The target is a phage integrase N-terminal SAM-like domain-containing protein from Actinomycetes.

Target sequence: METILLAPSASLPVEDRLHLAIAAYLARYKDLSRKHAATDLRAFVSWCQERGLQPLQAQRPHIELYVRWMQEQARYKPSTVSRRLSVVIGFFRTCVIDGVLEHSPADYVRRPHVPPESPTLA

Starting nanobody, numbered sequentially along its chain: QVQLQESGGGLVQAGGSLRLSCAASGTTFYLISMGWYRQAPGKERELVASISFDGSTNYADSVKGRFTISRDNAKNTVYLQMNSLKPEDTAVYYCAVLGGIGGDDYDEPDYWGQGTQVTVSS

Modelled complex:
């Protein structure tokens, strides 16, 4: 009597969508760069999970809060903050290119200042 | 918060086998690399085996061919199958999450398990 709707045409579960999107992004790297990108992306995913935020539902304010958290609470070096922000930007850009998202929440996030000897972007 | 639960240690006769397990929680398991380390009395802790997020493995020369590391992403668990055990394998075995989440050393262990004793009698 209770109708349990398994909607055959429904989208994948949120975690499967995230896993696939992450795999697609990491596929653009190889060897050591892929390992480093995976770690940098894990930092963002962990930050989201600790706050009950689904990473694919993040909005610009969430990404700006992540940058602030890295700077003020985690106290990462400016170059690390910049690199990890660049990974988040690239992840969401790939999500748009691959049709996972319609727009990137990271497009207009302000980049923190990094000393001239370090890359401004990762 | 990342938590690691080790199990499977114990007393075994030389030539025997044990399988260690390390269940991880509080992190996105498919993005982490994991390692097994061991520390014998009076010796430094040493890497025994590691497995990266993509399944690539590495082994210490002293255990190559006898030990096998594997992962089961569905169970968030890493295993160390230890065959042909020798008395010199006696140690406390620790699992660790690798990846340098602090940003500077991507091979640095970030989180450690409590350790499980393996004792191989002659």
């Amino acid at each position: 009597m209770e109708t349990i709707l398994l909607a055959p045409s429904a989208s994948l579960p949120v975690e499967d969508r995230l896993h696939l999107a992450i795999a697609a992004y990491l596929a653009r790297y190889k060897d050591l760069s892929r390992k480093h990108a995976a770690t940098d992306l894990r930092a963002f995913v962990s930050w989201c999970q600790e706050r009950g935020l689904q990473p694919l539902q993040a909005q610009r304010p969430h990404i700006e809060l992540y940058v602030r958290w890295m700077q003020e609470q985690a106290r990462y070096k400016p170059s690390t903050v910049s690199r990890r922000l660049s990974v988040v930007i690239g992840f969401f850009r790939t999500c748009v290119i691959d049709g996972v998202l319609e727009h990137s929440p990271a497009d207009y996030v302000r980049r923190p200042h990094v000393p001239p000897e370090s890359p401004t972007l990762a | 918060q990342v938590q690691l639960q080790e199990s499977g240690g114990g007393l075994v006769q030389a030539g025997g086998s044990l399988r260690l397990s390390c269940a991880a929680s509080g992190t996105t398991f498919y993005l982490i690399s994991m390692g097994w380390y061991r520390q014998a009395p009076g010796k430094e802790r040493e890497l025994v085996a590691s497995i990266s997020f993509d399944g690539s493995t590495n082994y210490a020369d002293s255990v190559k061919g006898r030990f096998t590391i594997s992962r089961d992403n569905a169970k968030n668990t890493v295993y160390l199958q230890m065959n042909s055990l020798k008395p010199e394998d006696t140690a406390v075995y620790y699992c660790a999450v690798l990846g340098g989440i602090g940003g500077d050393d991507y091979d640095e262990p970030d989180y450690w398990g409590q350790g499980t004793q393996v004792t191989v009698s002659s």

All structures and effects on binding described here are computed predictions, not measurements.

The first candidate makes two substitutions in the starting nanobody, which serves as the reference: Phe53Asp in CDR2 and Ile101Glu in CDR3. Phe53 lies against the target's Leu26, Arg34, Lys35 and Ala38, while Ile101 rests on target Ala43 and hydrogen-bonds through its backbone to Arg84. The modelled interface deteriorates, and no reliable binding mode emerges. Despite the basic residues nearby, carboxylates are probably poor replacements for nonpolar packing, although neither substitution can be blamed individually.

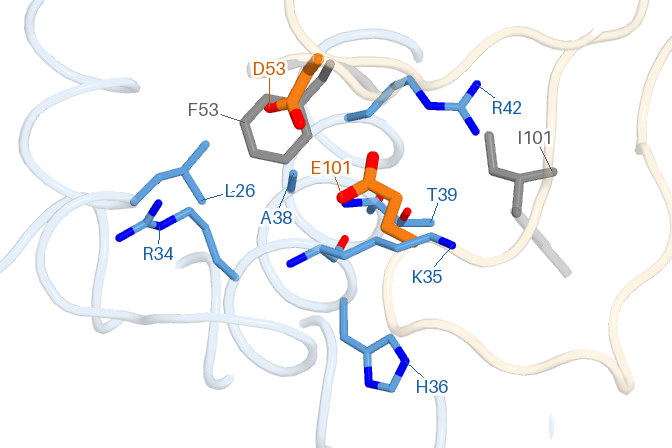
Phe53Asp and Ile101Glu, overlaid on the reference pose with target Leu26, Arg34, Lys35 and Ala38; old side chains are gray, new ones orange and target residues blue. Dashes in these pictures mark polar contacts in a single prediction; the text goes by what most predictions agree on, which may be fewer bonds.

The next candidate combines Tyr30Ser, Gly99Ala and Tyr106Gln. In CDR1, Tyr30 covers target His19 and Ile22. In CDR3, Gly99 grazes target Thr39 and Arg42, and Tyr106 sits against target His36, Thr39 and Asp40, hydrogen-bonding to Asp40 and Arg83. With these substitutions the modelled interface deteriorates, leaving the nanobody's placement uncertain. Lost aromatic surface is a plausible cause.

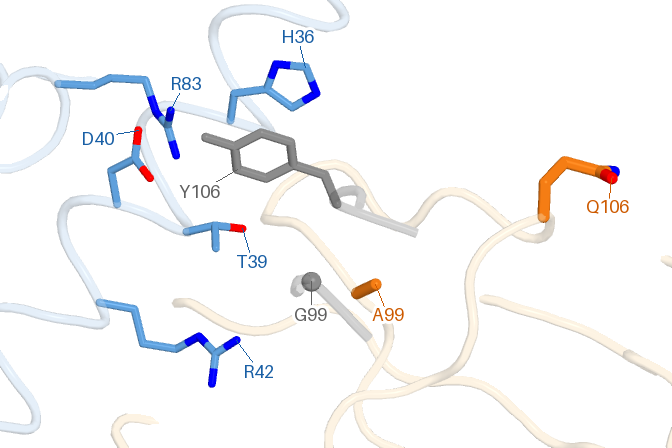
Tyr106Gln and Gly99Ala on the reference pose, with target His36, Thr39, Asp40, Arg42 and Arg83.

Thr27Pro, Gly103Pro and Tyr106Phe are tried together. Thr27 of CDR1 only brushes target Arg42, Ser46 and Gln49, Gly103 of CDR3 skims target Thr80, Arg83 and Arg84, and Tyr106 bonds to target Asp40 and Arg83. The modelled interface deteriorates, with no dependable geometry to inspect. The prolines may restrict the loops, and phenylalanine lacks tyrosine's hydrogen-bonding hydroxyl, but these effects cannot be separated here.

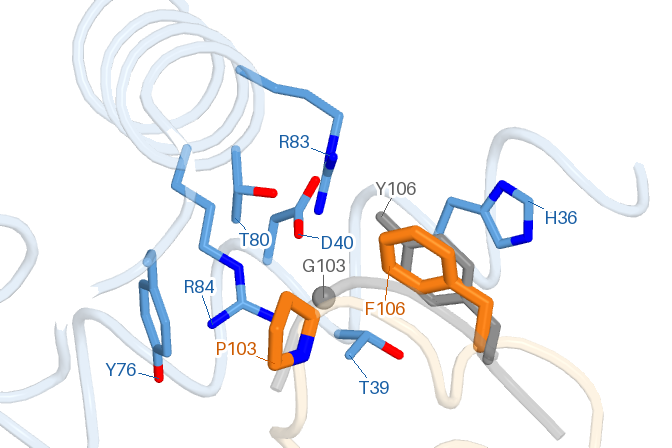
Tyr106Phe and Gly103Pro, with target His36, Asp40, Thr80, Arg83 and Arg84.

Phe53Tyr adds a hydroxyl to the ring that lies among target Leu26, Arg34, Lys35 and Ala38. The result is a deterioration of the modelled interface, and the nanobody no longer docks convincingly. This patch, made of aliphatic residues and presumably the hydrocarbon stems of the basic ones, may offer a hydroxyl neither room nor a partner.

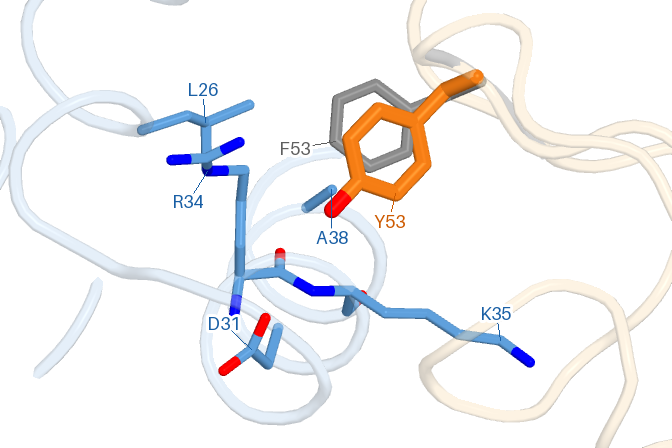
Phe53Tyr on the reference pose, with target Leu26, Asp31, Arg34, Lys35 and Ala38.

Tyr106Lys puts a flexible cation in place of the ring that contacts target His36 and Thr39 and bonds to Asp40 and Arg83. The modelled interface deteriorates, and the new contacts cannot be assigned. Lysine could in principle pair with the target's Asp40, but it has no flat face for packing and may be repelled by Arg83.

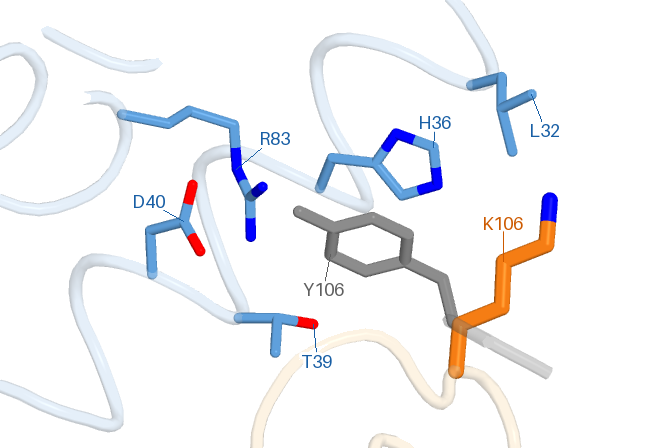
Tyr106Lys, with target Leu32, His36, Thr39, Asp40 and Arg83.

Another candidate alters CDR3 with Gly102Phe and Asp104Ser. Gly102 lightly touches target Tyr76 and Arg84, and Asp104 forms a salt bridge with target Lys77. The pair causes the modelled interface to deteriorate and yields no trustworthy complex. Either the bulk added at a glycine or the removal of the charge pair could be responsible.

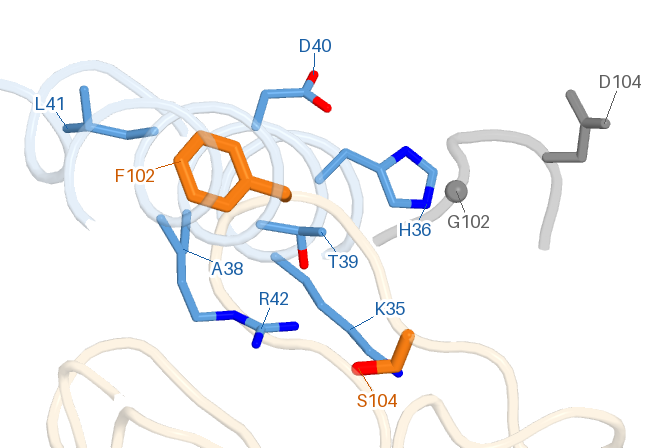
Gly102Phe and Asp104Ser on the reference pose, with target Lys35, His36, Thr39 and Arg42.

Ile32Val removes one carbon from a CDR1 side chain that leans on target Arg42. The modelled interface improves, and this candidate becomes the reference. Val32 leans on the same arginine, so the contacts do not explain the gain. A smaller residue that is still β-branched may simply fit more comfortably.

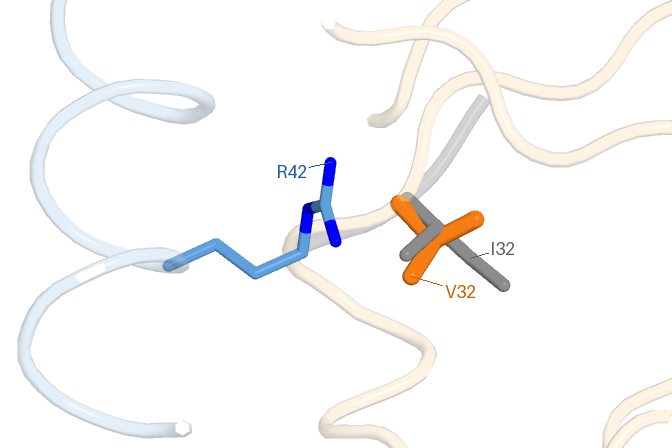
Ile32Val beside target Arg42.

On this background come Asp54Pro and Asp110Ser. Asp54 of CDR2 makes marginal contact with target Arg34, whereas Asp110 of CDR3 forms a salt bridge with target Arg42. The modelled interface deteriorates sharply, and the binding mode becomes unclear. Both substitutions withdraw negative charge from beside a basic helix, and proline may also distort CDR2; their shares of the loss are unknown.

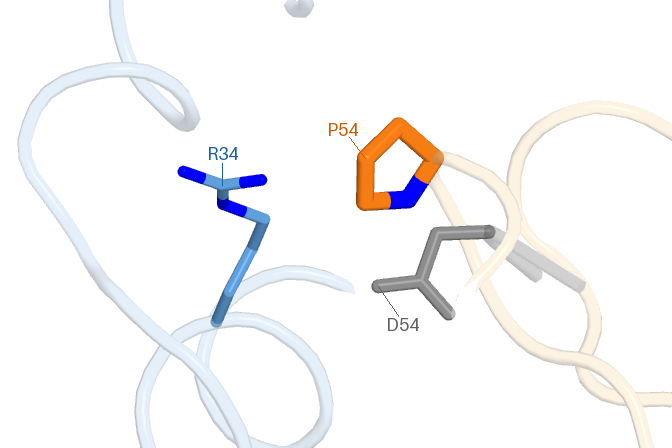
Asp54Pro beside target Arg34.

Tyr106Phe is now made alone. In the reference, the tyrosine nestles against target His36, Thr39, Asp40 and Arg83, hydrogen-bonding to the latter pair. A large deterioration of the modelled interface follows, with no credible docking. Because only the hydroxyl is removed, its hydrogen bonds appear central to recognition. A hydroxyl can donate to a carboxylate while accepting from a guanidinium group, which a bare ring cannot do.

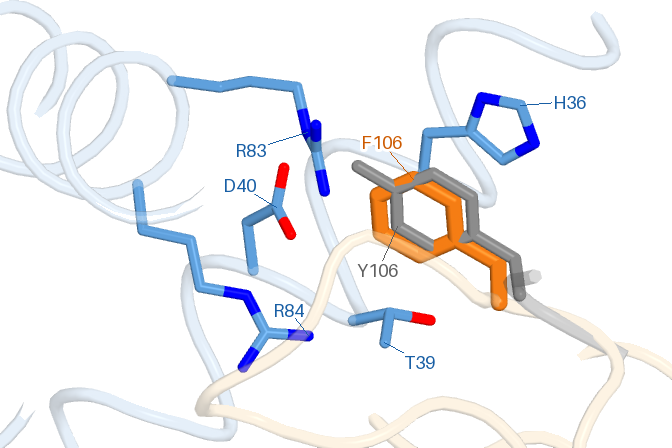
Tyr106Phe on the reference pose, with target His36, Thr39, Asp40, Arg83 and Arg84.

Ser56Gly is paired with Gly102Arg. Ser56 of CDR2 has no persistent contact with the target, and Gly102 at this stage skims target Tyr76 and Thr80. Here the modelled interface improves, and both substitutions enter the reference. Gly56 still has no regular partner, Arg102 only brushes target Tyr76 and Arg84, and the backbone of binder Gly99 gains a hydrogen bond to target Arg42. The benefit may therefore be indirect, through a settling of CDR3, though neither substitution is tested alone.

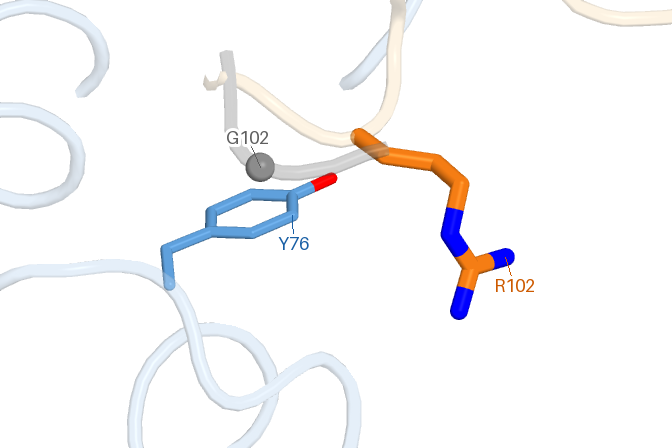
Gly102Arg beside target Tyr76.

The following candidate carries Leu31Ile and Tyr106Asn. Leu31 of CDR1 fits among target Ile22, Ala38 and Arg42, and Tyr106 retains its packing and its bonds to target Asp40 and Arg83. The modelled interface deteriorates markedly, and no orientation can be trusted. Asparagine is probably too short to stand in for tyrosine. Given the sensitivity of that position, little can be concluded about isoleucine at 31.

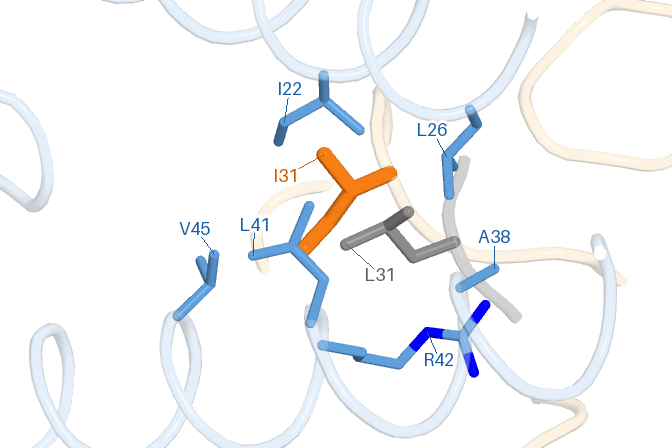
Leu31Ile, with target Ile22, Leu26, Ala38, Leu41, Arg42 and Val45.

Asp54Glu lengthens a side chain that, in the current reference, forms a salt bridge with target Arg34. The modelled interface deteriorates. Glu54 makes the same bridge, so the contacts leave the loss unexplained, although a longer, more flexible side chain may cost more to hold in place.

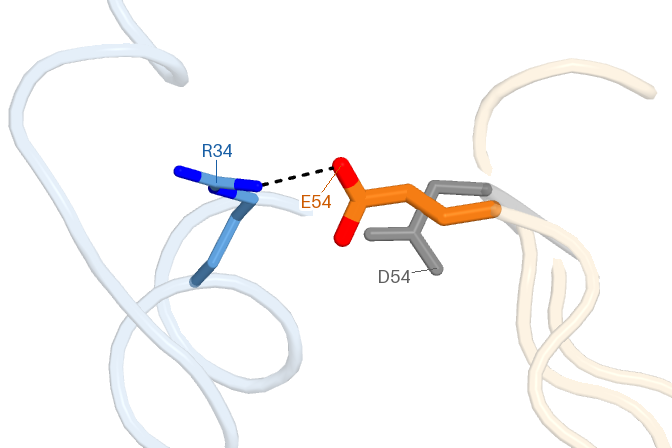
Asp54Glu beside target Arg34.

Leu98Pro changes a CDR3 residue that has only glancing contact with target Arg42. With proline there, the modelled interface deteriorates. Pro98 keeps the glancing contact, but its neighbour Gly99 loses the backbone hydrogen bond to that arginine. The proline ring probably constrains the main chain in a way that misaligns the adjacent residue.

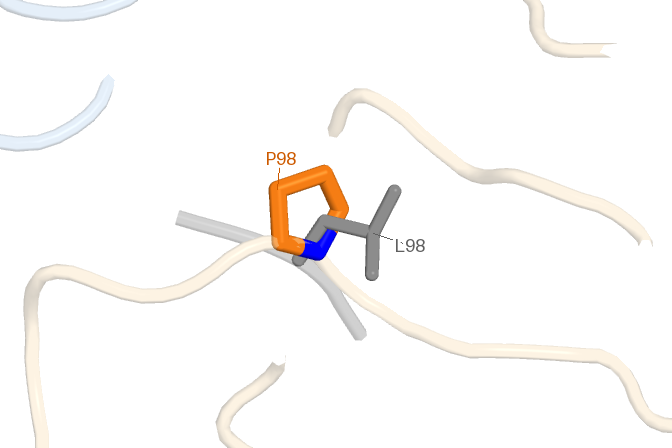
Leu98Pro, with no target residue near enough to be drawn.

Tyr30Phe and Phe53Leu alter the ring covering target His19 and Ile22 and the ring spanning target Leu26, Arg34, Lys35 and Ala38, respectively. The modelled interface deteriorates severely. Phe30 preserves the tyrosine's contacts, but Leu53 reaches only target Lys35 and Ala38. Elsewhere, binder Gly99 loses its bond to target Arg42, and binder Tyr106 its packing against target Arg83. Incomplete filling at position 53 seems the likelier cause, though Tyr30Phe may contribute.

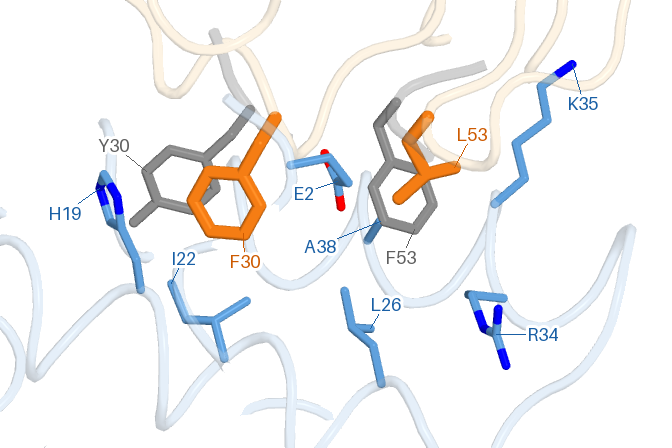
Phe53Leu and Tyr30Phe, with target His19, Ile22, Leu26, Arg34, Lys35 and Ala38.

Leu31Phe, Phe53Tyr and Tyr106Asp are introduced at once. Leu31 and Phe53 occupy adjoining patches around target Ala38, and Tyr106 links target Asp40 and Arg83. The outcome is a steep deterioration of the modelled interface, without a well-defined complex. Phe53Tyr is already unfavorable alone, Phe31 may crowd its site, and Asp106 would bring a negative charge toward the target's Asp40.

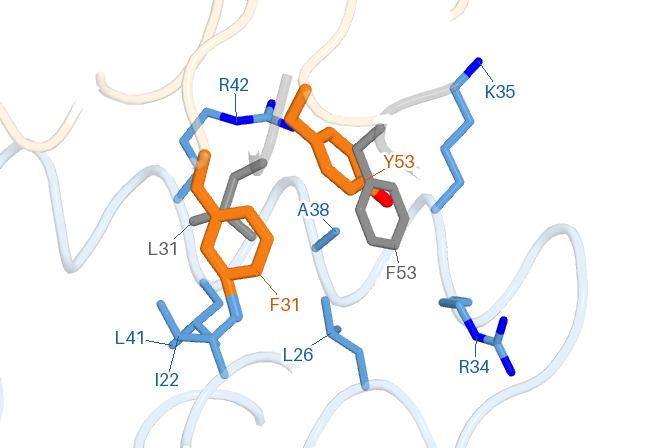
Leu31Phe and Phe53Tyr, with target Ile22, Leu26, Arg34, Lys35, Ala38 and Arg42.

A further candidate combines Thr28Val, Ile101Val and Gly103Arg. Thr28 of CDR1 hydrogen-bonds to target Gln49. Ile101 now rests on target Arg42 and Ala43, with backbone bonds to Tyr76 and Arg84, while Gly103 grazes target Tyr76, Thr80, Arg83 and Arg84. The modelled interface improves, and all three substitutions are kept.

Val28 trades the hydrogen bond for nonpolar contact with target Val45. Val101 retains the contact with target Ala43 and the backbone bond to Tyr76, Arg103 just reaches target Arg84, and binder Asp110 loses its salt bridge to target Arg42. The new packing at position 28 may outweigh the loss of polar contacts for which water competes, but no single substitution can be credited.

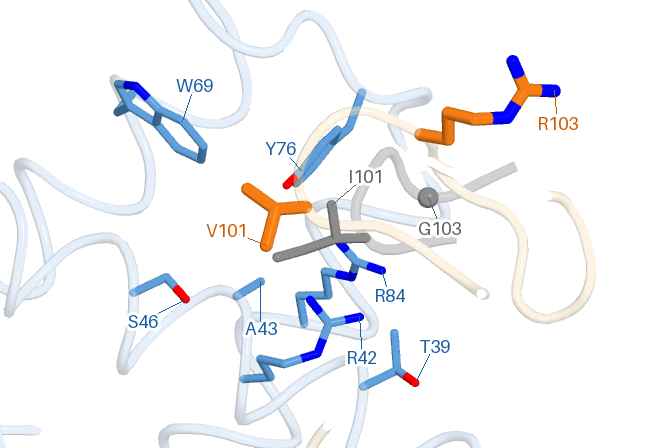
Ile101Val and Gly103Arg, with target Arg42, Ala43, Trp69, Tyr76 and Arg84.

This candidate is the best overall, with a modelled interface greatly improved over that of the starting nanobody. It carries Thr28Val, Ile32Val, Ser56Gly, Ile101Val, Gly102Arg and Gly103Arg.

Final sequence: QVQLQESGGGLVQAGGSLRLSCAASGTVFYLVSMGWYRQAPGKERELVASISFDGGTNYADSVKGRFTISRDNAKNTVYLQMNSLKPEDTAVYYCAVLGGVRRDDYDEPDYWGQGTQVTVSS

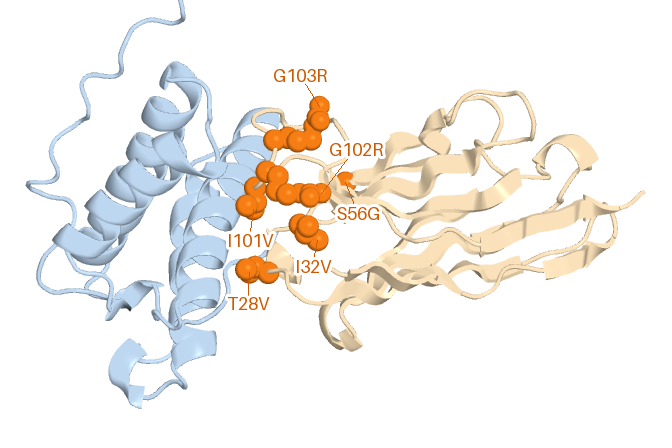
The whole final complex, with the target pale blue, the nanobody pale orange and the side chains that differ from the start as orange spheres.

Against this largely helical site, the predictions favor a binder with two aromatic anchors. Position 106 calls for tyrosine, whose ring lies on target His36 and Thr39 and whose hydroxyl appears to link Asp40 and Arg83. Position 53 calls for phenylalanine, broad and nonpolar enough to span target Leu26, Arg34, Lys35 and Ala38. CDR1 extends the packing, with Tyr30 on target His19 and Ile22, Leu31 among target Ile22, Ala38, Leu41 and Arg42, and compact valines at 28 and 32 against target Val45 and Arg42.

Around this core, the favored design pairs Asp54 with target Arg34 and Asp107 with target Lys35, and rests Asp104 on target Thr80. The CDR3 backbone at Gly99, Gly100 and Val101 hydrogen-bonds to target Arg42, Arg84 and Tyr76, respectively. Arginines are accommodated at binder positions 102 and 103, and the Asp110 salt bridge appears dispensable in the final context. The predictions argue against proline at 98, glutamate at 54 and every replacement tried for either anchor, even one that only adds or removes a hydroxyl.